Designing a minibinder for a Pediococcus acidilactici glycosyltransferase

The target is a group 2 family glycosyltransferase from Pediococcus acidilactici.

Target sequence: MYNSEDTIRRCLDSIIYADAVNNFKFEVIIVDDCSTDSSRVVVQEYVQKYENIKLITNKENSGISATRNKGLAYSTGEYFTYVDSDDSIDKLYFKSLCKVIESNKYDLIEFGYKKINENGVEAEEVINGCFQFELSNMLSAYFDTEKRDSIGSYTWNKLFKKSLCVNNKITFDENHIYEDVDFVIEYFTYVQNVFYVGKSLYNYFQRGNSTVNTVNKKLVMDRIWSLEQVKKHGKDLDIVGIDFMIDKYCANTLFYLYKLVVNSNLNNLRIEKLIREKILETVNFKVLSLKQKVKLVFLRMHLLKLFLK

Starting binder sequence: RRPRIIDDPDFNAGDKEAVFDQARRVPAEAEADGEEPKPLSIIVPLGIGPDTPYGRQRQLEDQRDELLLS

Structure prediction before any mutation:
Amino acid sequence: MYNSEDTIRRCLDSIIYADAVNNFKFEVIIVDDCSTDSSRVVVQEYVQKYENIKLITNKENSGISATRNKGLAYSTGEYFTYVDSDDSIDKLYFKSLCKVIESNKYDLIEFGYKKINENGVEAEEVINGCFQFELSNMLSAYFDTEKRDSIGSYTWNKLFKKSLCVNNKITFDENHIYEDVDFVIEYFTYVQNVFYVGKSLYNYFQRGNSTVNTVNKKLVMDRIWSLEQVKKHGKDLDIVGIDFMIDKYCANTLFYLYKLVVNSNLNNLRIEKLIREKILETVNFKVLSLKQKVKLVFLRMHLLKLFLK
Amino acid sequence: RRPRIIDDPDFNAGDKEAVFDQARRVPAEAEADGEEPKPLSIIVPLGIGPDTPYGRQRQLEDQRDELLLS
Repeated sequence: MYNSEDTIRRCLDSIIYADAVNNFKFEVIIVDDCSTDSSRVVVQEYVQKYENIKLITNKENSGISATRNKGLAYSTGEYFTYVDSDDSIDKLYFKSLCKVIESNKYDLIEFGYKKINENGVEAEEVINGCFQFELSNMLSAYFDTEKRDSIGSYTWNKLFKKSLCVNNKITFDENHIYEDVDFVIEYFTYVQNVFYVGKSLYNYFQRGNSTVNTVNKKLVMDRIWSLEQVKKHGKDLDIVGIDFMIDKYCANTLFYLYKLVVNSNLNNLRIEKLIREKILETVNFKVLSLKQKVKLVFLRMHLLKLFLK
Repeated sequence: RRPRIIDDPDFNAGDKEAVFDQARRVPAEAEADGEEPKPLSIIVPLGIGPDTPYGRQRQLEDQRDELLLS
């Protein structure tokens, strides 16, 4: 059983004791969103011991987006990234990334990761090889939710160029909880050169009990908002077939969201009706698979709910 | 040339221009404080719930559920 003190120690130790690269320097910027537990004391110990670690505090609890934006605002690097306090990095992290970082050639550097739960490694999300991605191929994988989710909208398996964010005014939205989807898709519209490192360099620790209990009205509304942001930013992508990819991605996500709410302990008929109406209003029938067309017909007849369990 | 612990009550991270203005100044301020250039900044958010839907919910987007009517 981990508590906040143990998880932040694991996180910071993984960064500090990862295999060093001669003459490669990095900084760690810890941004404390008004924590009230012993994690603050632990972090102050690390700041005292290590010259490359800084601590910045929020005056009041402001949420993940404000915290990430403050970290960006105080960063000095040409590249920046995020490491969640519950997670850890692989010992080969710096050795695998240093040359690509120092080249300064890529607008985005992405790498693989492991999903870890109480029973060990649940999954490894990695594409084999180290290579430059063309934007169209990256976006095809990003929108194809039936394939391995090696790209995704996680911030922690990506190195972002700070100048690209500053010059194009890209920050995390503070009013929604799917802010990473919005940030990442907007960032992609300005990306020309992507490099992929086919190694699992990040350990994403999952807590099974917590995910079941997060379905609520805000989650649903903000997930729908995130799809609107993908459509909005997607207009700026000059990629063959992008409208089809986006429409299919949105449809897949809305049907899944409906199933999730129907099968949850939320028991909220108003939310179920809201998602049903959103599907009927916005889903493009022409892009649907046969299975999805049948689901849509059953949804119109108020029958789909009866068959989702 | 410290501090490395900053309590910044005047900074509003919700103000996009404040974020960008600070981000533009920081490299020069670090140089003036004698800090070596660092090509990578690792940002660690703390005090946020350990399990939030944004970073850990990718599996909820699995669209491979079979059609229930067949």

Every structure and binding outcome described here comes from computer prediction, not from measurement.

Round 1. What does the mutation L40A do to the starting binder?

Result: The modelled interface is essentially unchanged. Binder L40 lies in a strand, resting against target Y79 and F80. Alanine gives up F80 but keeps Y79 and the backbone hydrogen bond to target E27, and touches target F26 and I101. Backbone pairing may matter more here than side-chain size. The starting design remains the current lead.

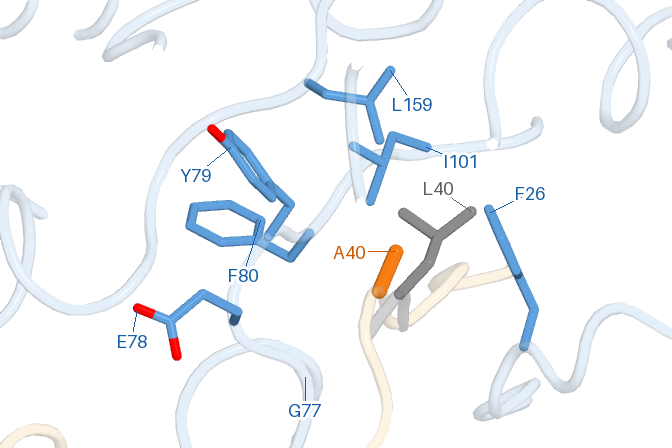
L40A near target F26, Y79, F80 and I101, with the old side chain gray, the new one orange and target residues blue. Throughout, dashed lines are the polar contacts of just the one model drawn; a bond that most other predictions lack is treated as absent in the text.

Round 2. How does the binder respond to P9N, I42Q and D65E together?

Result: The modelled interface deteriorates sharply, and the binder can no longer be placed reliably. Binder P9 and D65 only graze the target, whereas strand residue I42 sits against target I15, V83 and F94. A polar glutamine among these hydrophobic side chains is the likeliest cause, although it is not tested alone. All three mutations are dropped.

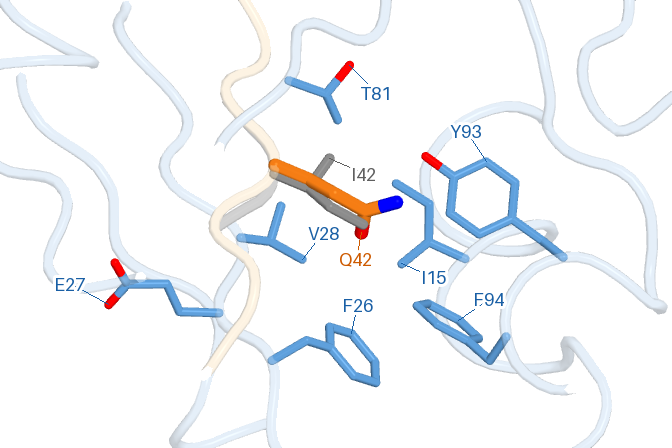
I42Q with target I15, F26, V28 and F94.

Round 3. What happens with P45F, E61K and L69I?

Result: The set is predicted to be tolerated, without benefit, and is not kept. Binder P45, in the loop after the strand, touches target I64. Phenylalanine also reaches target T67, R68 and Y82. Meanwhile, binder position 69 loses its hydrophobic contacts with target V294, F298 and F307, and K61 finds no stable partner. Gains and losses may cancel.

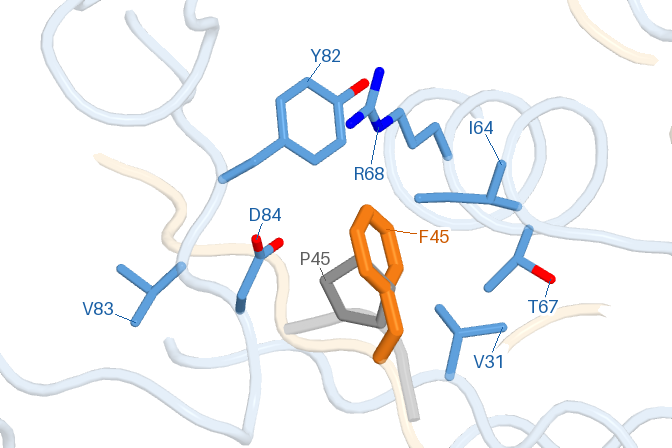
P45F with target I64, T67, R68 and Y82.

Round 4. What is the effect of F20S, I43R and E66M?

Result: Together they are predicted to be severely damaging, leaving no dependable binding pose. In the current lead, F20 in the first helix lies against target V166, K169, I170 and T171, and I43 meets target G71, F80 and Y82. Serine removes a large nonpolar surface and arginine brings charge to a hydrophobic site, so either could be responsible. Binder E66 has little contact to lose. The set is discarded.

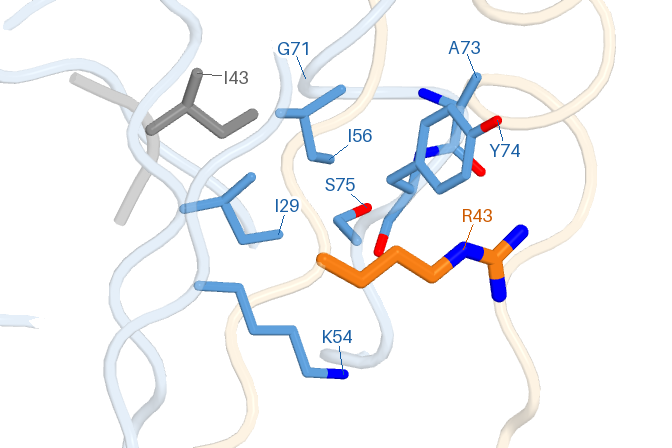
I43R, overlaid on the earlier pose, with target I29, G71, Y74 and S75.

Round 5. What does E66T do on its own?

Result: The modelled interface holds steady, and the current lead stays. Binder E66, in the second helix, skims target K295, while threonine skims target T145. Neither engages firmly, which probably explains the indifference. Binder R58 gains a salt bridge to target D86, with no overall benefit.

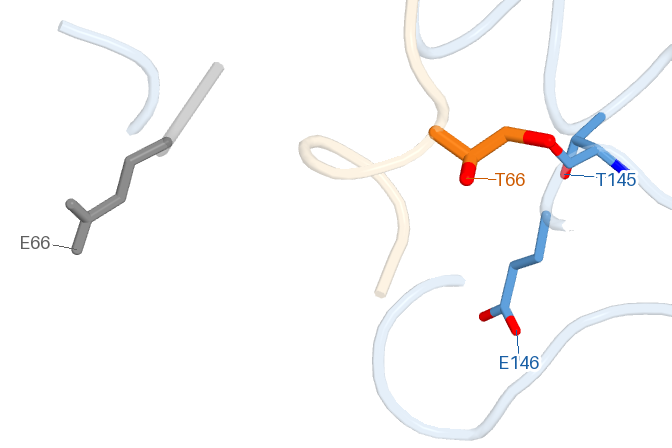
E66T, with the old binder overlaid on the new pose, near target T145 and E146.

Round 6. How does L46D fare?

Result: The modelled interface improves, and this variant becomes the current lead. Binder loop residue L46 touches target I8, I30, D32 and S39. Aspartate keeps the backbone bonds to target V31 and D33 and adds hydrogen bonds to target S39 and S85. Satisfying these hydroxyl groups plausibly outweighs the lost hydrophobic contact and the nearby negative charge of target D32.

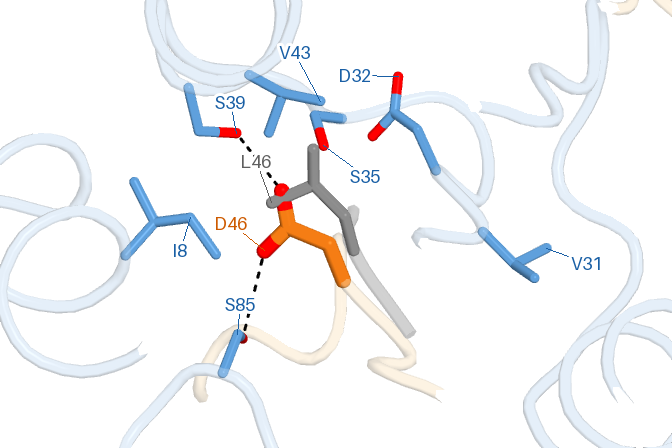
L46D with target I8, D32, S39 and S85.

Round 7. What follows from adding R56Q, Q57R and E66R in the binder's second helix?

Result: The combination is predicted to be advantageous and is carried forward. Binder Q57 hydrogen-bonds to target D180, whereas arginine forms a salt bridge with it and lies along target Y178 and L219. Binder position 56 trades contact with target T214 and L219 for a hydrogen bond to target N216. Binder position 66, previously unengaged, gains a salt bridge to target E118 and hydrogen bonds to target N209 and the R207 backbone. Pairing arginines with acidic residues is a reasonable explanation, but no single mutation can be credited.

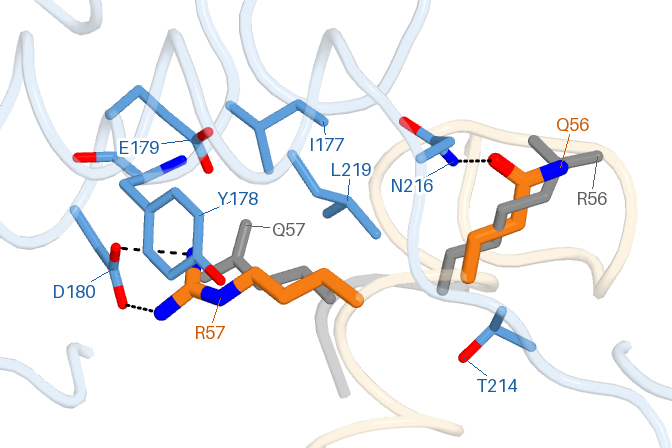
Q57R and R56Q with target Y178, D180, N216 and L219.

Round 8. Does P39A change anything?

Result: The swap is predicted to be neutral and is not adopted. Binder P39, just before the second strand, touches target F24, K25 and I101. Alanine keeps F24 and the backbone bond to target Y79, and adds backbone bonds to target K25 and E78. Unlike proline, it has an amide hydrogen to donate, which may compensate for the lost ring contacts.

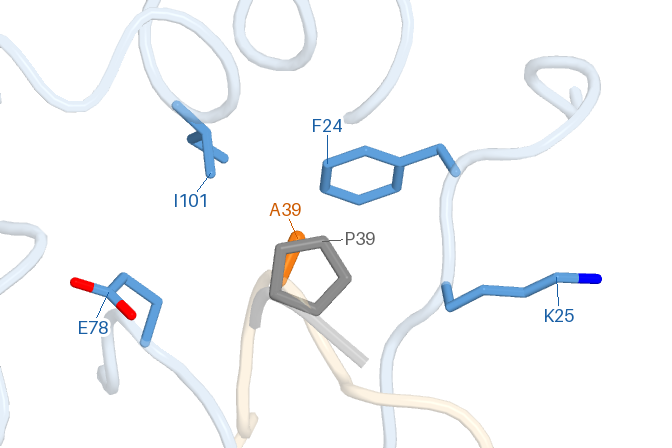
P39A with target F24, K25, E78 and I101.

Round 9. What do F11I, P27I and Q63N do together?

Result: The modelled interface improves, giving a new current lead. Binder loop position 11 keeps target K70 but loses A73. Binder position 27 shifts from target T76 to K162, and position 63 loses its hydrogen bond to the backbone of target S210. Binder D8 gains backbone bonds to target T57 and K59, though other nearby bonds disappear. Removing a proline might steady the first helix, but the contacts do not clearly explain the gain.

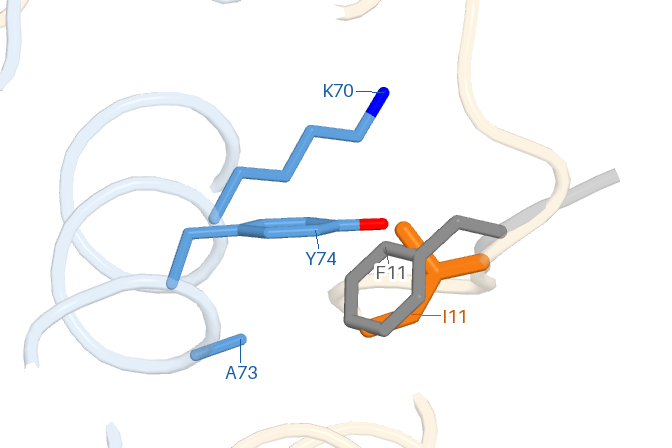
F11I with target K70, A73 and Y74.

Round 10. How do I11V, V26H and L60S affect the current lead?

Result: They are predicted to be highly damaging and are rejected. Binder position 11 loses target K70. In the first helix, H26 keeps target Y74 but loses T76. In the second, L60 rests on target L260, whereas serine only brushes target T214 and L219. Nonpolar contact thus shrinks at separate sites, and their shares of the loss cannot be separated.

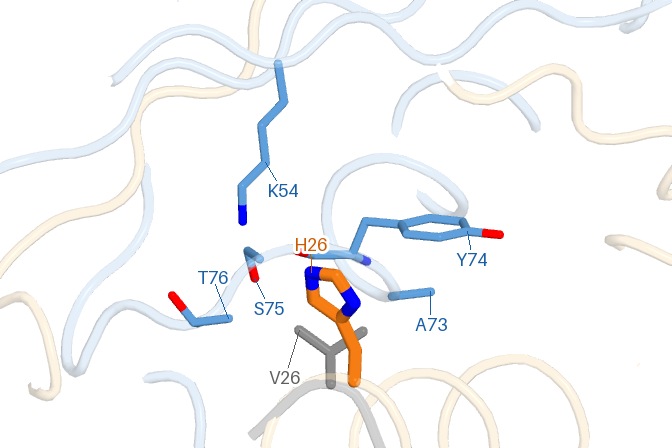
V26H with target A73, Y74, S75 and T76.

Round 11. What comes of I43W alone?

Result: The modelled interface deteriorates, so isoleucine stays. Binder I43 fits against target G71, L72, F80 and Y82. Tryptophan retains these and the backbone pairing, and also reaches target I29, R68 and S75. Elsewhere, however, binder R4, K16 and V19 lose contacts. The bulky ring may crowd the site and shift the binder, showing that more contact need not mean a better fit.

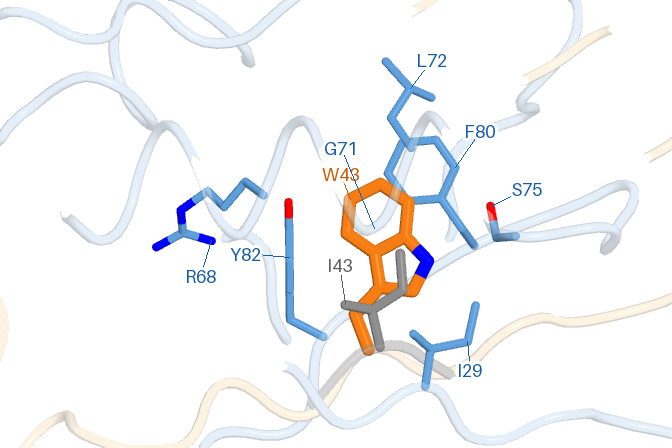
I43W with target I29, G71, L72, F80 and Y82.

Round 12. What about V44I, G47L and P50I?

Result: A large deterioration is predicted, with no trustworthy pose, and the current lead stands. Binder V44 pairs its backbone with target I29 and V31, G47 passes close to target D33, G63 and I64, and P50 touches target Y2. Larger side chains may not fit, or the loop may depend on glycine's flexibility and proline's rigidity. The individual effects are unknown.

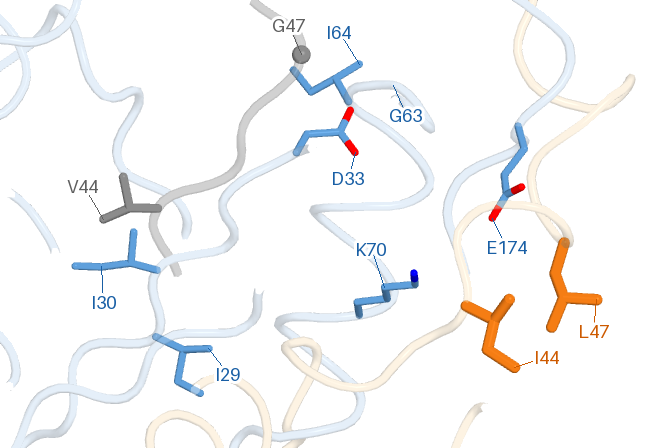
V44I and G47L, overlaid on the earlier pose, with target I29, I30, D33 and I64.

Round 13. How does the design take I11F, P39A and L68A?

Result: These mutations are predicted to be tolerated, with no gain, and none is kept. Binder F11 regains target A73, and A39 makes the same backbone bonds as in round 8. Binder position 68 exchanges side-chain contact with target Y256 and K259 for a backbone hydrogen bond to K259. Restoring phenylalanine without an evident cost hints that F11I was not essential in round 9.

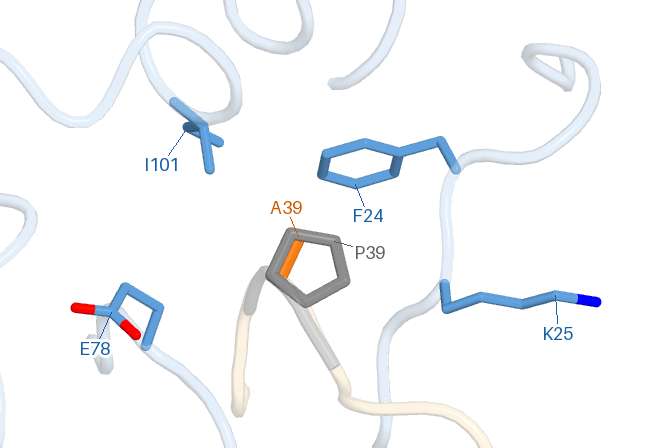
P39A with target F24, K25, E78 and I101.

Round 14. What is the outcome of K38F, I43V and R57V?

Result: The modelled interface deteriorates drastically, and no pose is reliable. Binder K38 lies against target E27, I43 occupies its hydrophobic site, and R57 pairs with target D180. The mutations remove positive charge beside both acidic residues and may underfill the site at 43. Any of these could contribute, and the set is abandoned.

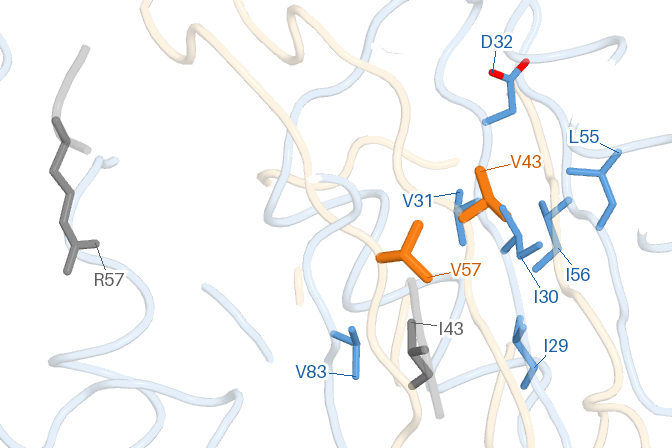
I43V and R57V, overlaid on the earlier pose, with target I29, V31, I56 and V83.

The best design is the one from round 9, carrying F11I, P27I, L46D, R56Q, Q57R, Q63N and E66R. Its interface is confidently predicted and far better than that of the starting model.

Final binder sequence: RRPRIIDDPDINAGDKEAVFDQARRVIAEAEADGEEPKPLSIIVPDGIGPDTPYGQRRQLEDNRDRLLLS

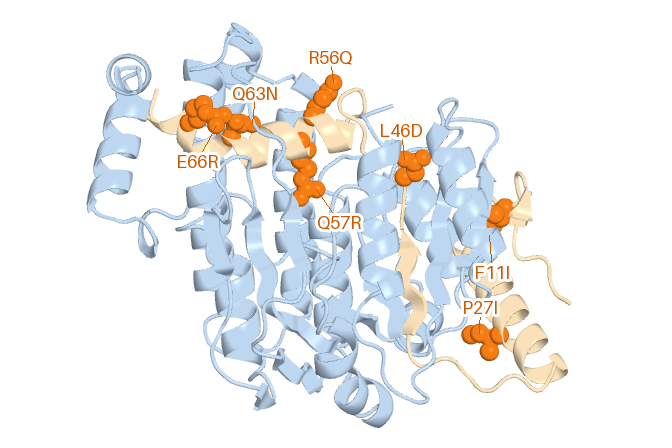
The final complex, with the target pale blue, the binder pale orange and side chains that differ from the start as orange spheres.

The predictions favor a binder whose strands pair with the target's: binder residues 4 to 8 along target L55 to T57, and 40 to 44 between target E27 to V31 and Y79 to V83. Binder positions 42 to 44 appear to need moderately sized hydrophobic side chains, with isoleucine preferred over tryptophan at 43. Binder F20 and L60 supply nonpolar contact from the helices, and R57 and R58 meet target D180 and the acidic patch of D84, D86 and D87. Aspartate is favored over leucine at binder position 46, although its serine hydrogen bonds do not persist in the final model. Neither do the contacts of binder R66, and that position, like 39 and 40, accepts some variation.

The predictions argue against excess bulk at binder position 43. Less certainly, because these mutations come in groups, they also discourage polar or charged residues at 42 and 43, small polar residues at 20 and 60, replacing G47 and P50, and removing the positive charge at 57.